Interviewer: An arginine stands out at this site, hydrogen bonding to the backbone of the binder's first and third helices. It belongs to our target, an HTH tetR-type domain-containing protein.

Target sequence: MTIAPNATASSILDAAQRMMMTVGYNGLSFRDVAAAVGIKSASVHYHYPTKGQLGAAVARRYTDRLVAHLGAIDQSGADPRAALAAYVAAIRTTLESDGKMCLCGMLAAEIDAVPPEVKAEVRRFVDLNVDWIAAIIARATGGDPSCDSVRDHAMALFAALEGAMMIARGSGDFARFDAMTAQLGRSGLWPR

Starting 63-residue minibinder: NETDDSPAGRRLRKRQAAAMRKELEDAGVDEKKYEEILKEVEEGKITTKEAYKKLIKLYAEVL

Computed backbone of the complex, before any changes:
Amino acid sequence: MTIAPNATASSILDAAQRMMMTVGYNGLSFRDVAAAVGIKSASVHYHYPTKGQLGAAVARRYTDRLVAHLGAIDQSGADPRAALAAYVAAIRTTLESDGKMCLCGMLAAEIDAVPPEVKAEVRRFVDLNVDWIAAIIARATGGDPSCDSVRDHAMALFAALEGAMMIARGSGDFARFDAMTAQLGRSGLWPR
Amino acid sequence: NETDDSPAGRRLRKRQAAAMRKELEDAGVDEKKYEEILKEVEEGKITTKEAYKKLIKLYAEVL
């Protein structure tokens, strides 16, 4: 199946992503997406025949954009500490941008309500983040990124950042994100 | 060498900038935000590492 986004498909995904990040997967509707783009509901359905396919396409593109961001950090030659700082800064920017939450964090919170194709994209997102963080930790410590302790550390760091994002968003106080990440550093979660 | 003024160096920089342009286009980054940076890569004014340092925030903004 060739789903290369054109201008209309990209606009559909942009609108759907904003809705999923604000009202969740269950709040996503073809009618509302069509209205936001300025097209007929049938046109949205033509590009993405089911809500599950639309949601999965949004999640896949979001993950692909994350992968591109992580790749840019890698290509910049940042040392491990600078690489993680750039990663955290992207999360901070998302929060400052209309109080948005990580899309895949929201989908994970409603996992029982999303179809299998969306679940698969959430798993892919989580795995890619954990793998990248594990590689950064391994570089910082001279360890092996496939080692269970390194992977457990990466999972804990990822979970803490997603949690910090969720709590800061829910409180309406984005400075709390900074306070939480600083405390995570003092508790030794941050690799040296 | 990506700072080399030779024809081979210029061809390398054009390929590097083209590859970076495709990545940015695929990620949905507005062309107005990155074109000057890629021009600097093509002209040999900055390395690709230096360009990526400048581009990290742009990749993040489309998330």
């Amino acid at each position: 199946m060739t789903i290369a986004p054109n201008a209309t498909a990209s606009s559909i995904l942009d609108a759907a992503q904003r809705m999923m990040m604000t009202v969740g997967y269950n709040g996503l509707s073809f009618r509302d997406v069509a209205a936001a783009v300025g097209i007929k509901s049938a046109s949205v359905h033509y590009h993405y025949p089911t809500k599950g396919q639309l949601g999965a396409a949004v999640a896949r593109r979001y993950t692909d954009r994350l992968v591109a961001h992580l790749g840019a950090i890698d290509q910049s030659g940042a040392d491990p500490r600078a690489a993680l700082a750039a990663y955290v800064a992207a999360i901070r920017t998302t929060l400052e941008s209309d109080g948005k939450m990580c899309l895949c964090g929201m989908l994970a919170a409603e996992i029982d309500a999303v179809p299998p194709e969306v679940k698969a994209e959430v798993r892919r997102f989580v795995d890619l983040n954990v793998d990248w963080i594990a590689a950064i930790i391994a570089r910082a410590t001279g360890g092996d990124p496939s080692c269970d302790s390194v992977r457990d550390h990466a999972m804990a760091l990822f979970a803490a950042l997603e949690g910090a994002m969720m709590i800061a968003r829910g409180s309406g106080d984005f400075a709390r994100f900074d306070a939480m990440t600083a405390q995570l550093g003092r508790s030794g979660l941050w690799p040296r | 060498n990506e700072t080399d003024d030779s024809p081979a160096g210029r061809r390398l920089r054009k390929r590097q900038a083209a590859a970076m342009r495709k990545e940015l286009e695929d990620a949905g980054v507005d062309e107005k935000k990155y074109e000057e940076i890629l021009k600097e890569v093509e002209e040999g004014k900055i390395t690709t590492k230096e360009a990526y340092k400048k581009l990290i925030k742009l990749y993040a903004e489309v998330l």

What surrounds that arginine?

Designer: Beside it, at target Arg65 and Leu66, sits the binder's terminal Leu63, while binder helix 3 lies along the target from Ala68 to Ser76. Each design is compared with the reference, the best so far. All structures and outcomes are computed predictions, and real binding may differ.

Interviewer: Does K49T+I56Y+V62E make this a weaker binder?

Designer: Yes, far weaker by prediction. In the reference, binder Lys49 touches target Ser76, Ile56 rests against target Ala72 and Ile73, and the Val62 backbone bonds to target Arg65. The mutant has no reliable placement. Tyrosine may be too bulky at 56, but its effect isn't isolated.

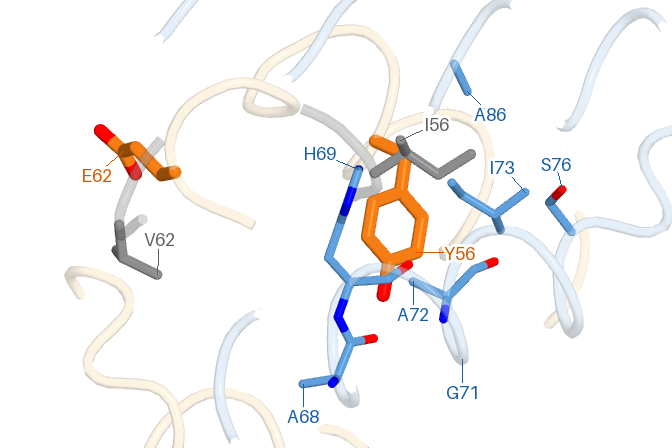
I56Y and V62E overlaid on the reference pose, with old side chains gray, new ones orange and target residues, including Ala72 and Ile73, blue. Only one of the repeated predictions is pictured each time, with dashes for its possible hydrogen bonds; the text counts only contacts that most of the models share.

Interviewer: Which direction does binding move with L24A+D26A+K49R?

Designer: Sharply downward, in the prediction. The binder sits differently, with Ala26 against target Arg92 and Arg49 only grazing target Gln75. Binder Leu24 and Asp26, in helix 1, have no lasting target contact in the reference, so trimming them might disturb the binder's own fold.

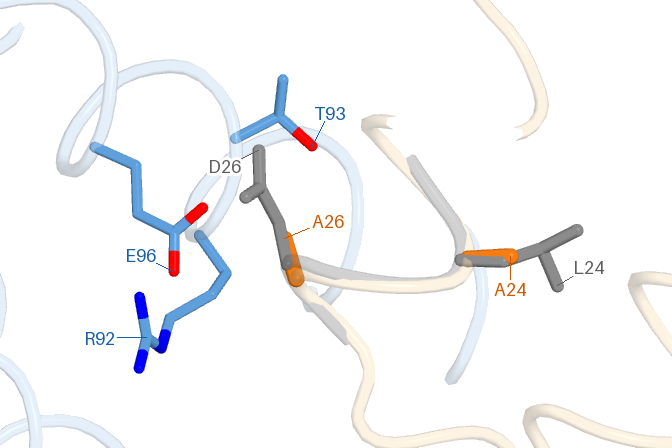
D26A and L24A with target Arg92, Thr93 and Glu96, the old binder overlaid on the new pose.

Interviewer: Does K53G+I56T+Y59W bring stronger binding than the reference?

Designer: No, predicted binding weakens. Binder Gly53 nearly loses target Ser76, and Thr56 keeps target Ile73 but loses Ala72. Binder Trp59 retains tyrosine's partners, target Ala68, His69 and Ala72, and Lys49 gains target Gly77. Glycine may loosen helix 3, while threonine offers less nonpolar surface.

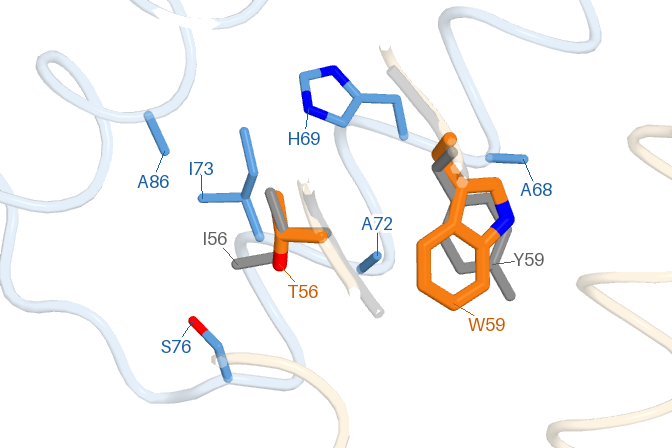
I56T and Y59W with target Ala68, His69, Ala72 and Ile73.

Interviewer: Would you expect A27L+Y52L+A60D to help the binder engage?

Designer: No, I'd expect it to hinder engagement severely. In the reference, binder Ala27 bonds through its backbone to target Arg65, Tyr52 covers target Ala72, Gln75 and Ser76, and Ala60 fits against target His69 and Ala90. No dependable pose emerges afterward. Burying a charge at 60 is one possible cost.

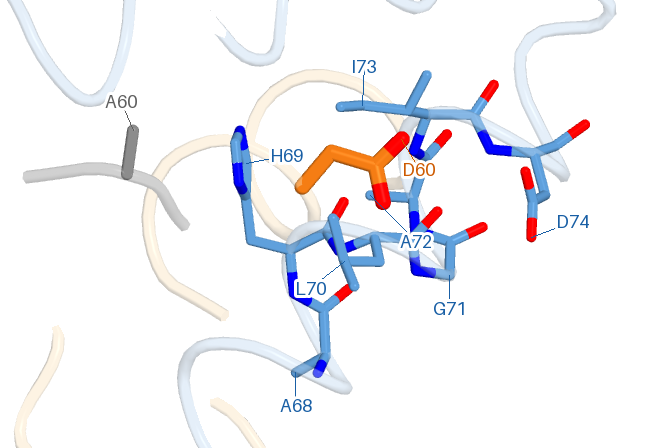
A60D overlaid on the reference pose, with target His69, Ala72 and Ile73.

Interviewer: Is D4E+A19E+Y59F an upgrade?

Designer: Yes, a predicted upgrade, and all three mutations enter the reference. Binder Phe59 still meets target Ala68, His69 and Ala72, suggesting this largely nonpolar patch needs no hydroxyl. Binder Leu63 gains contact with target His69 and a backbone hydrogen bond to Lys100, while the binder's Val62 backbone bonds to target Gln17. Binder positions 4, in a loop, and 19, in helix 1, stay off the interface, making Y59F the likeliest contributor, though unproven.

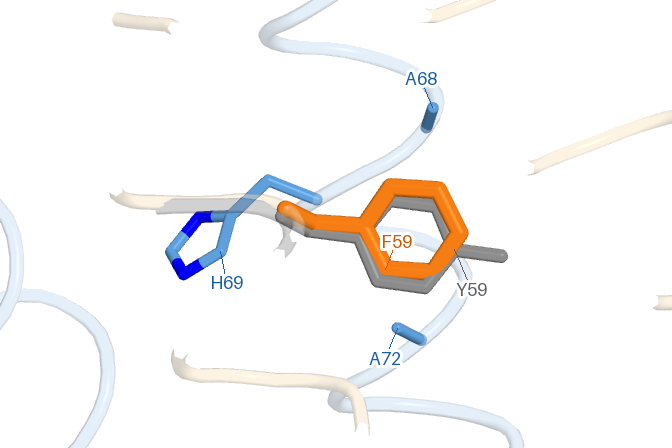
Y59F with target Ala68, His69 and Ala72.

Interviewer: Does K49E+A60D+L63M weaken binding?

Designer: Yes, predicted binding is much weaker, with no trustworthy pose. In the reference, binder Leu63 nestles among target Tyr62, Arg65, Leu66 and His69, where flexible methionine may fit less well. Aspartate at 60 is again suspect, and K49E reverses a charge beside target Ser76 and Gly77.

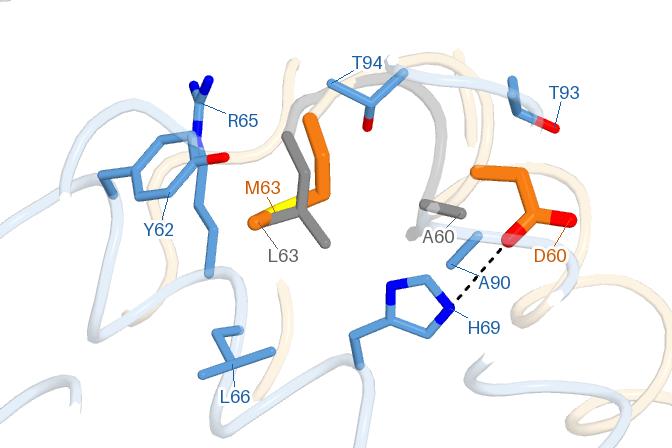
L63M and A60D with target Tyr62, Arg65, Leu66, His69 and Ala90.

Interviewer: Which way does binding go with A27D+Y52S+I56V?

Designer: Far downward, as modelled, and the binder's placement becomes uncertain. Serine and valine shrink the side chains covering target Ala72, Ile73, Gln75 and Ser76, plausibly leaving gaps. Any attraction between binder Asp27 and target Arg65 apparently fails to compensate.

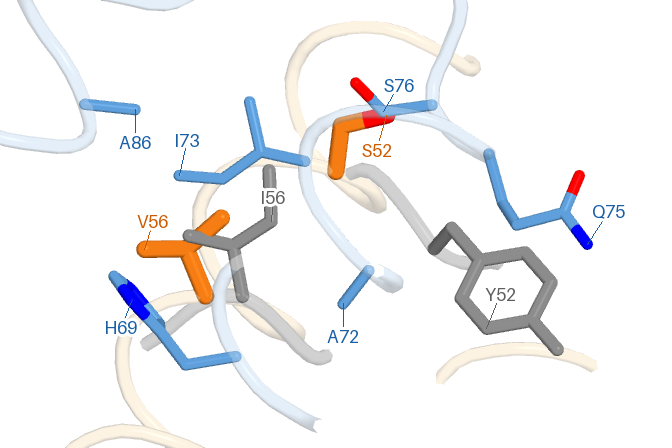
Y52S and I56V overlaid on the reference pose, with target Ala72, Ile73, Gln75 and Ser76.

Interviewer: Does K53R+I56L+L63N bind more strongly than the reference?

Designer: No, computed binding weakens greatly, despite new hydrogen bonds. Binder Arg53 bonds to the backbone of target Ser76, the Leu56 backbone to target His69, and Asn63 to target Gln17 and Tyr62. But position 63 loses target Leu66, His69 and Lys100, and binder Ala60 also leaves His69. Polar bonds seem a poor substitute for leucine's nonpolar fit.

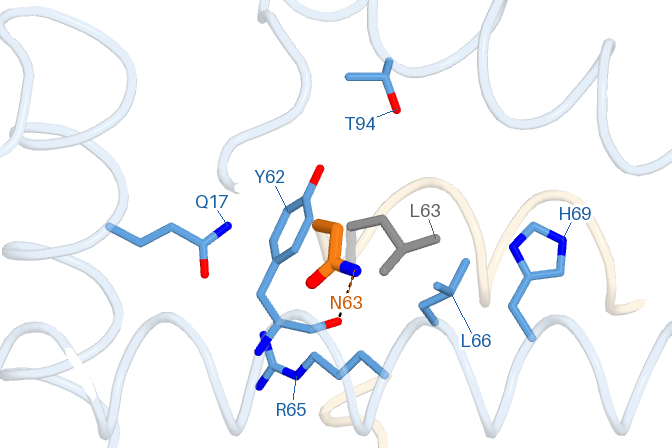
L63N with target Gln17, Tyr62, Arg65, Leu66 and His69.

Interviewer: Should K53L+F59M+A60S help engagement?

Designer: No, it's expected to hinder it badly. Binder Leu53 keeps target Ser76, but Met59 trades target Ala72 for Arg65, and Ser60 keeps target Ala90 while losing His69. Helix 1 gains contacts, yet binder Leu63 loses target Tyr62. The ring and alanine may help seat the end of helix 3.

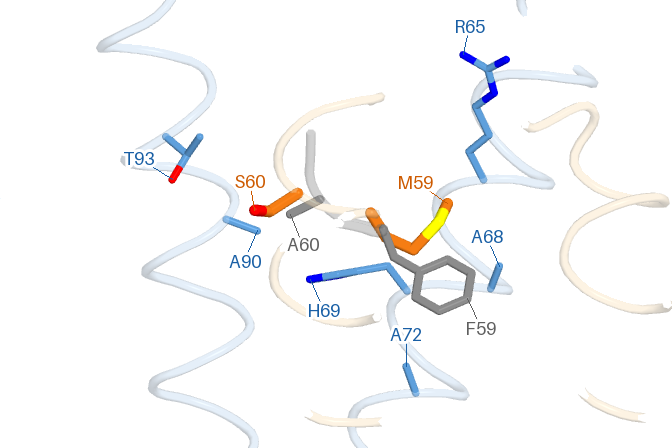
F59M and A60S with target Arg65, His69, Ala72 and Ala90.

Interviewer: Is A27W+K49H+V62T an upgrade?

Designer: No, a large predicted downgrade, without a settled pose. Binder Ala27 and Val62 both hold target Arg65 through their backbones. Tryptophan could crowd that junction and threonine could unsettle the helix end, though histidine at 49 may also contribute.

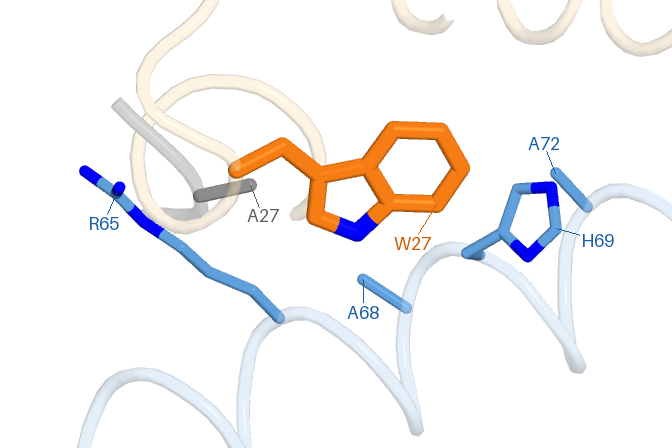
A27W overlaid on the reference pose, with target Arg65, Ala68 and His69.

Interviewer: Does Y52F+K53Q+L63Q make a weaker binder?

Designer: Yes, a far weaker one in the prediction, and its position is unclear. The binder loses a hydroxyl at 52 and a charge at 53, both beside target Ser76. Glutamine at 63 brings a polar amide where leucine meets target Leu66, perhaps repeating asparagine's mismatch.

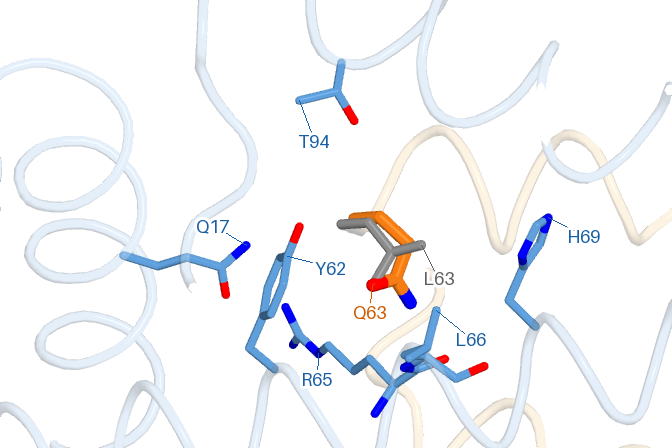
L63Q overlaid on the reference pose, with target Tyr62, Arg65, Leu66 and His69.

Interviewer: Where does binding move with A27D+K53M+V62T?

Designer: Steeply downward, by prediction. Both binder positions whose backbones hold target Arg65 change, along with a lysine against target Ser76. There is no credible pose from which to read new contacts, so the cause stays open.

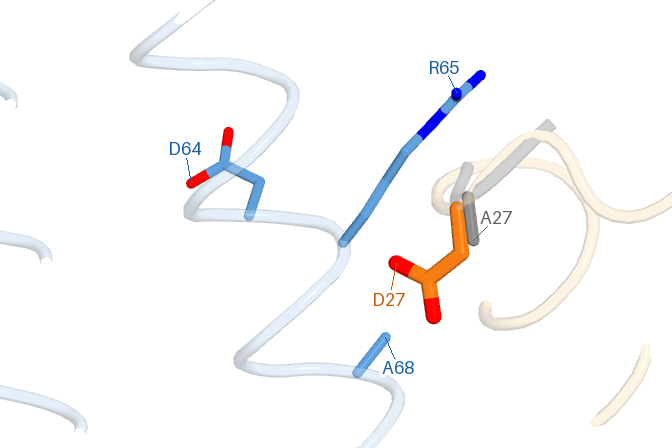
A27D overlaid on the reference pose, with target Asp64, Arg65 and Ala68.

Interviewer: Does A27T+Y52R+I56V strengthen binding over the reference?

Designer: No, modelled binding is much weaker. Binder Thr27 only brushes target Arg65, and Arg52 bonds to target Gln75 but gives up Ala72 and Ser76. Binder Val56 keeps isoleucine's partners, while the chain's end loses its bonds to target Gln17 and Lys100. A broad ring at 52 may cover this surface better than arginine.

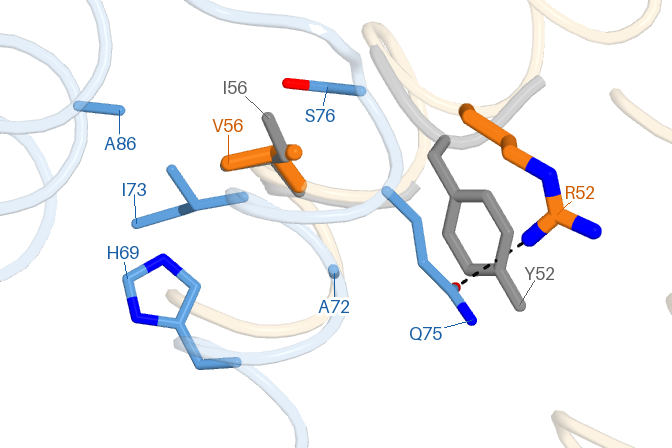
I56V and Y52R with target Ala72, Ile73, Gln75 and Ser76.

Interviewer: Would you expect N1S+E23Q+T48S to help engagement?

Designer: Yes, it's predicted to help, and this design becomes the reference. These binder positions, in the opening loop, helix 1 and helix 3, make no lasting target contact before or after. Binder Val62 even loses its bond to target Gln17, so the contacts don't explain the gain.

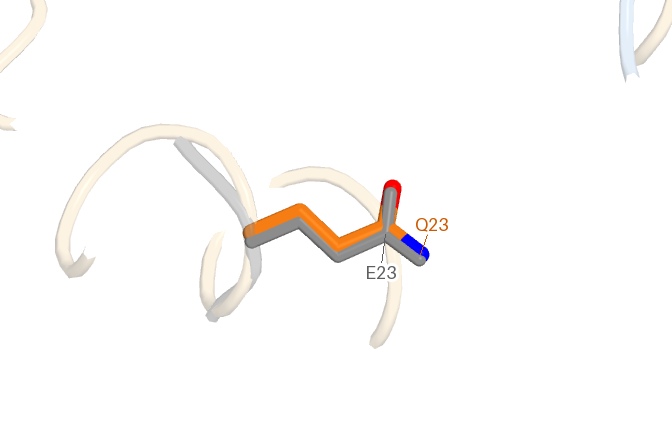
E23Q, with no target residue near enough to draw.

Interviewer: Is K49R+Y52M+L63I an upgrade?

Designer: No, a large computed downgrade. All three side chains keep their target neighbors, and binder Gln23 gains a bond to target Gln75. The backbone bond from binder position 63 switches from target Lys100 to Gln17. Such modest changes hardly explain the drop, though the shapes of tyrosine and leucine may matter.

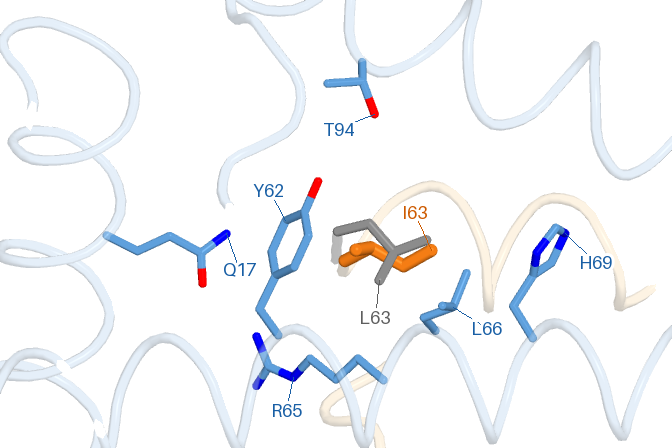
L63I with target Gln17, Tyr62, Arg65, Leu66 and His69.

Interviewer: Which design is best overall?

Designer: The one carrying N1S+D4E+A19E+E23Q+T48S+Y59F, predicted to bind far better than the start, with a confidently modelled interface.

Final sequence: SETEDSPAGRRLRKRQAAEMRKQLEDAGVDEKKYEEILKEVEEGKITSKEAYKKLIKLFAEVL

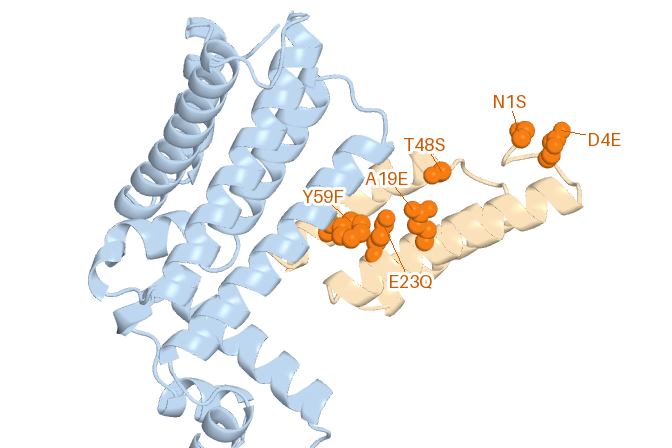
The final complex, with the target pale blue, the binder pale orange and side chains that differ from the start as orange spheres.

Interviewer: What does this target want from a binder?

Designer: The predictions favor a closely fitting, mostly nonpolar face on binder helix 3: tyrosine at 52 over target Ala72, Gln75 and Ser76, isoleucine at 56 against target Ile73, phenylalanine at 59 beside target His69, and a small alanine at 60 facing target Ala90. They also favor keeping binder Leu63 against target Leu66, binder Ala27 and Val62 offering their backbones to target Arg65, and binder Lys49 and Lys53 near target Ser76.

They disfavor designs with polar side chains at binder positions 60, 62 or 63, larger ones at 27, or a lost ring at 52 or 59. Because the mutations come in groups, each preference remains an inference.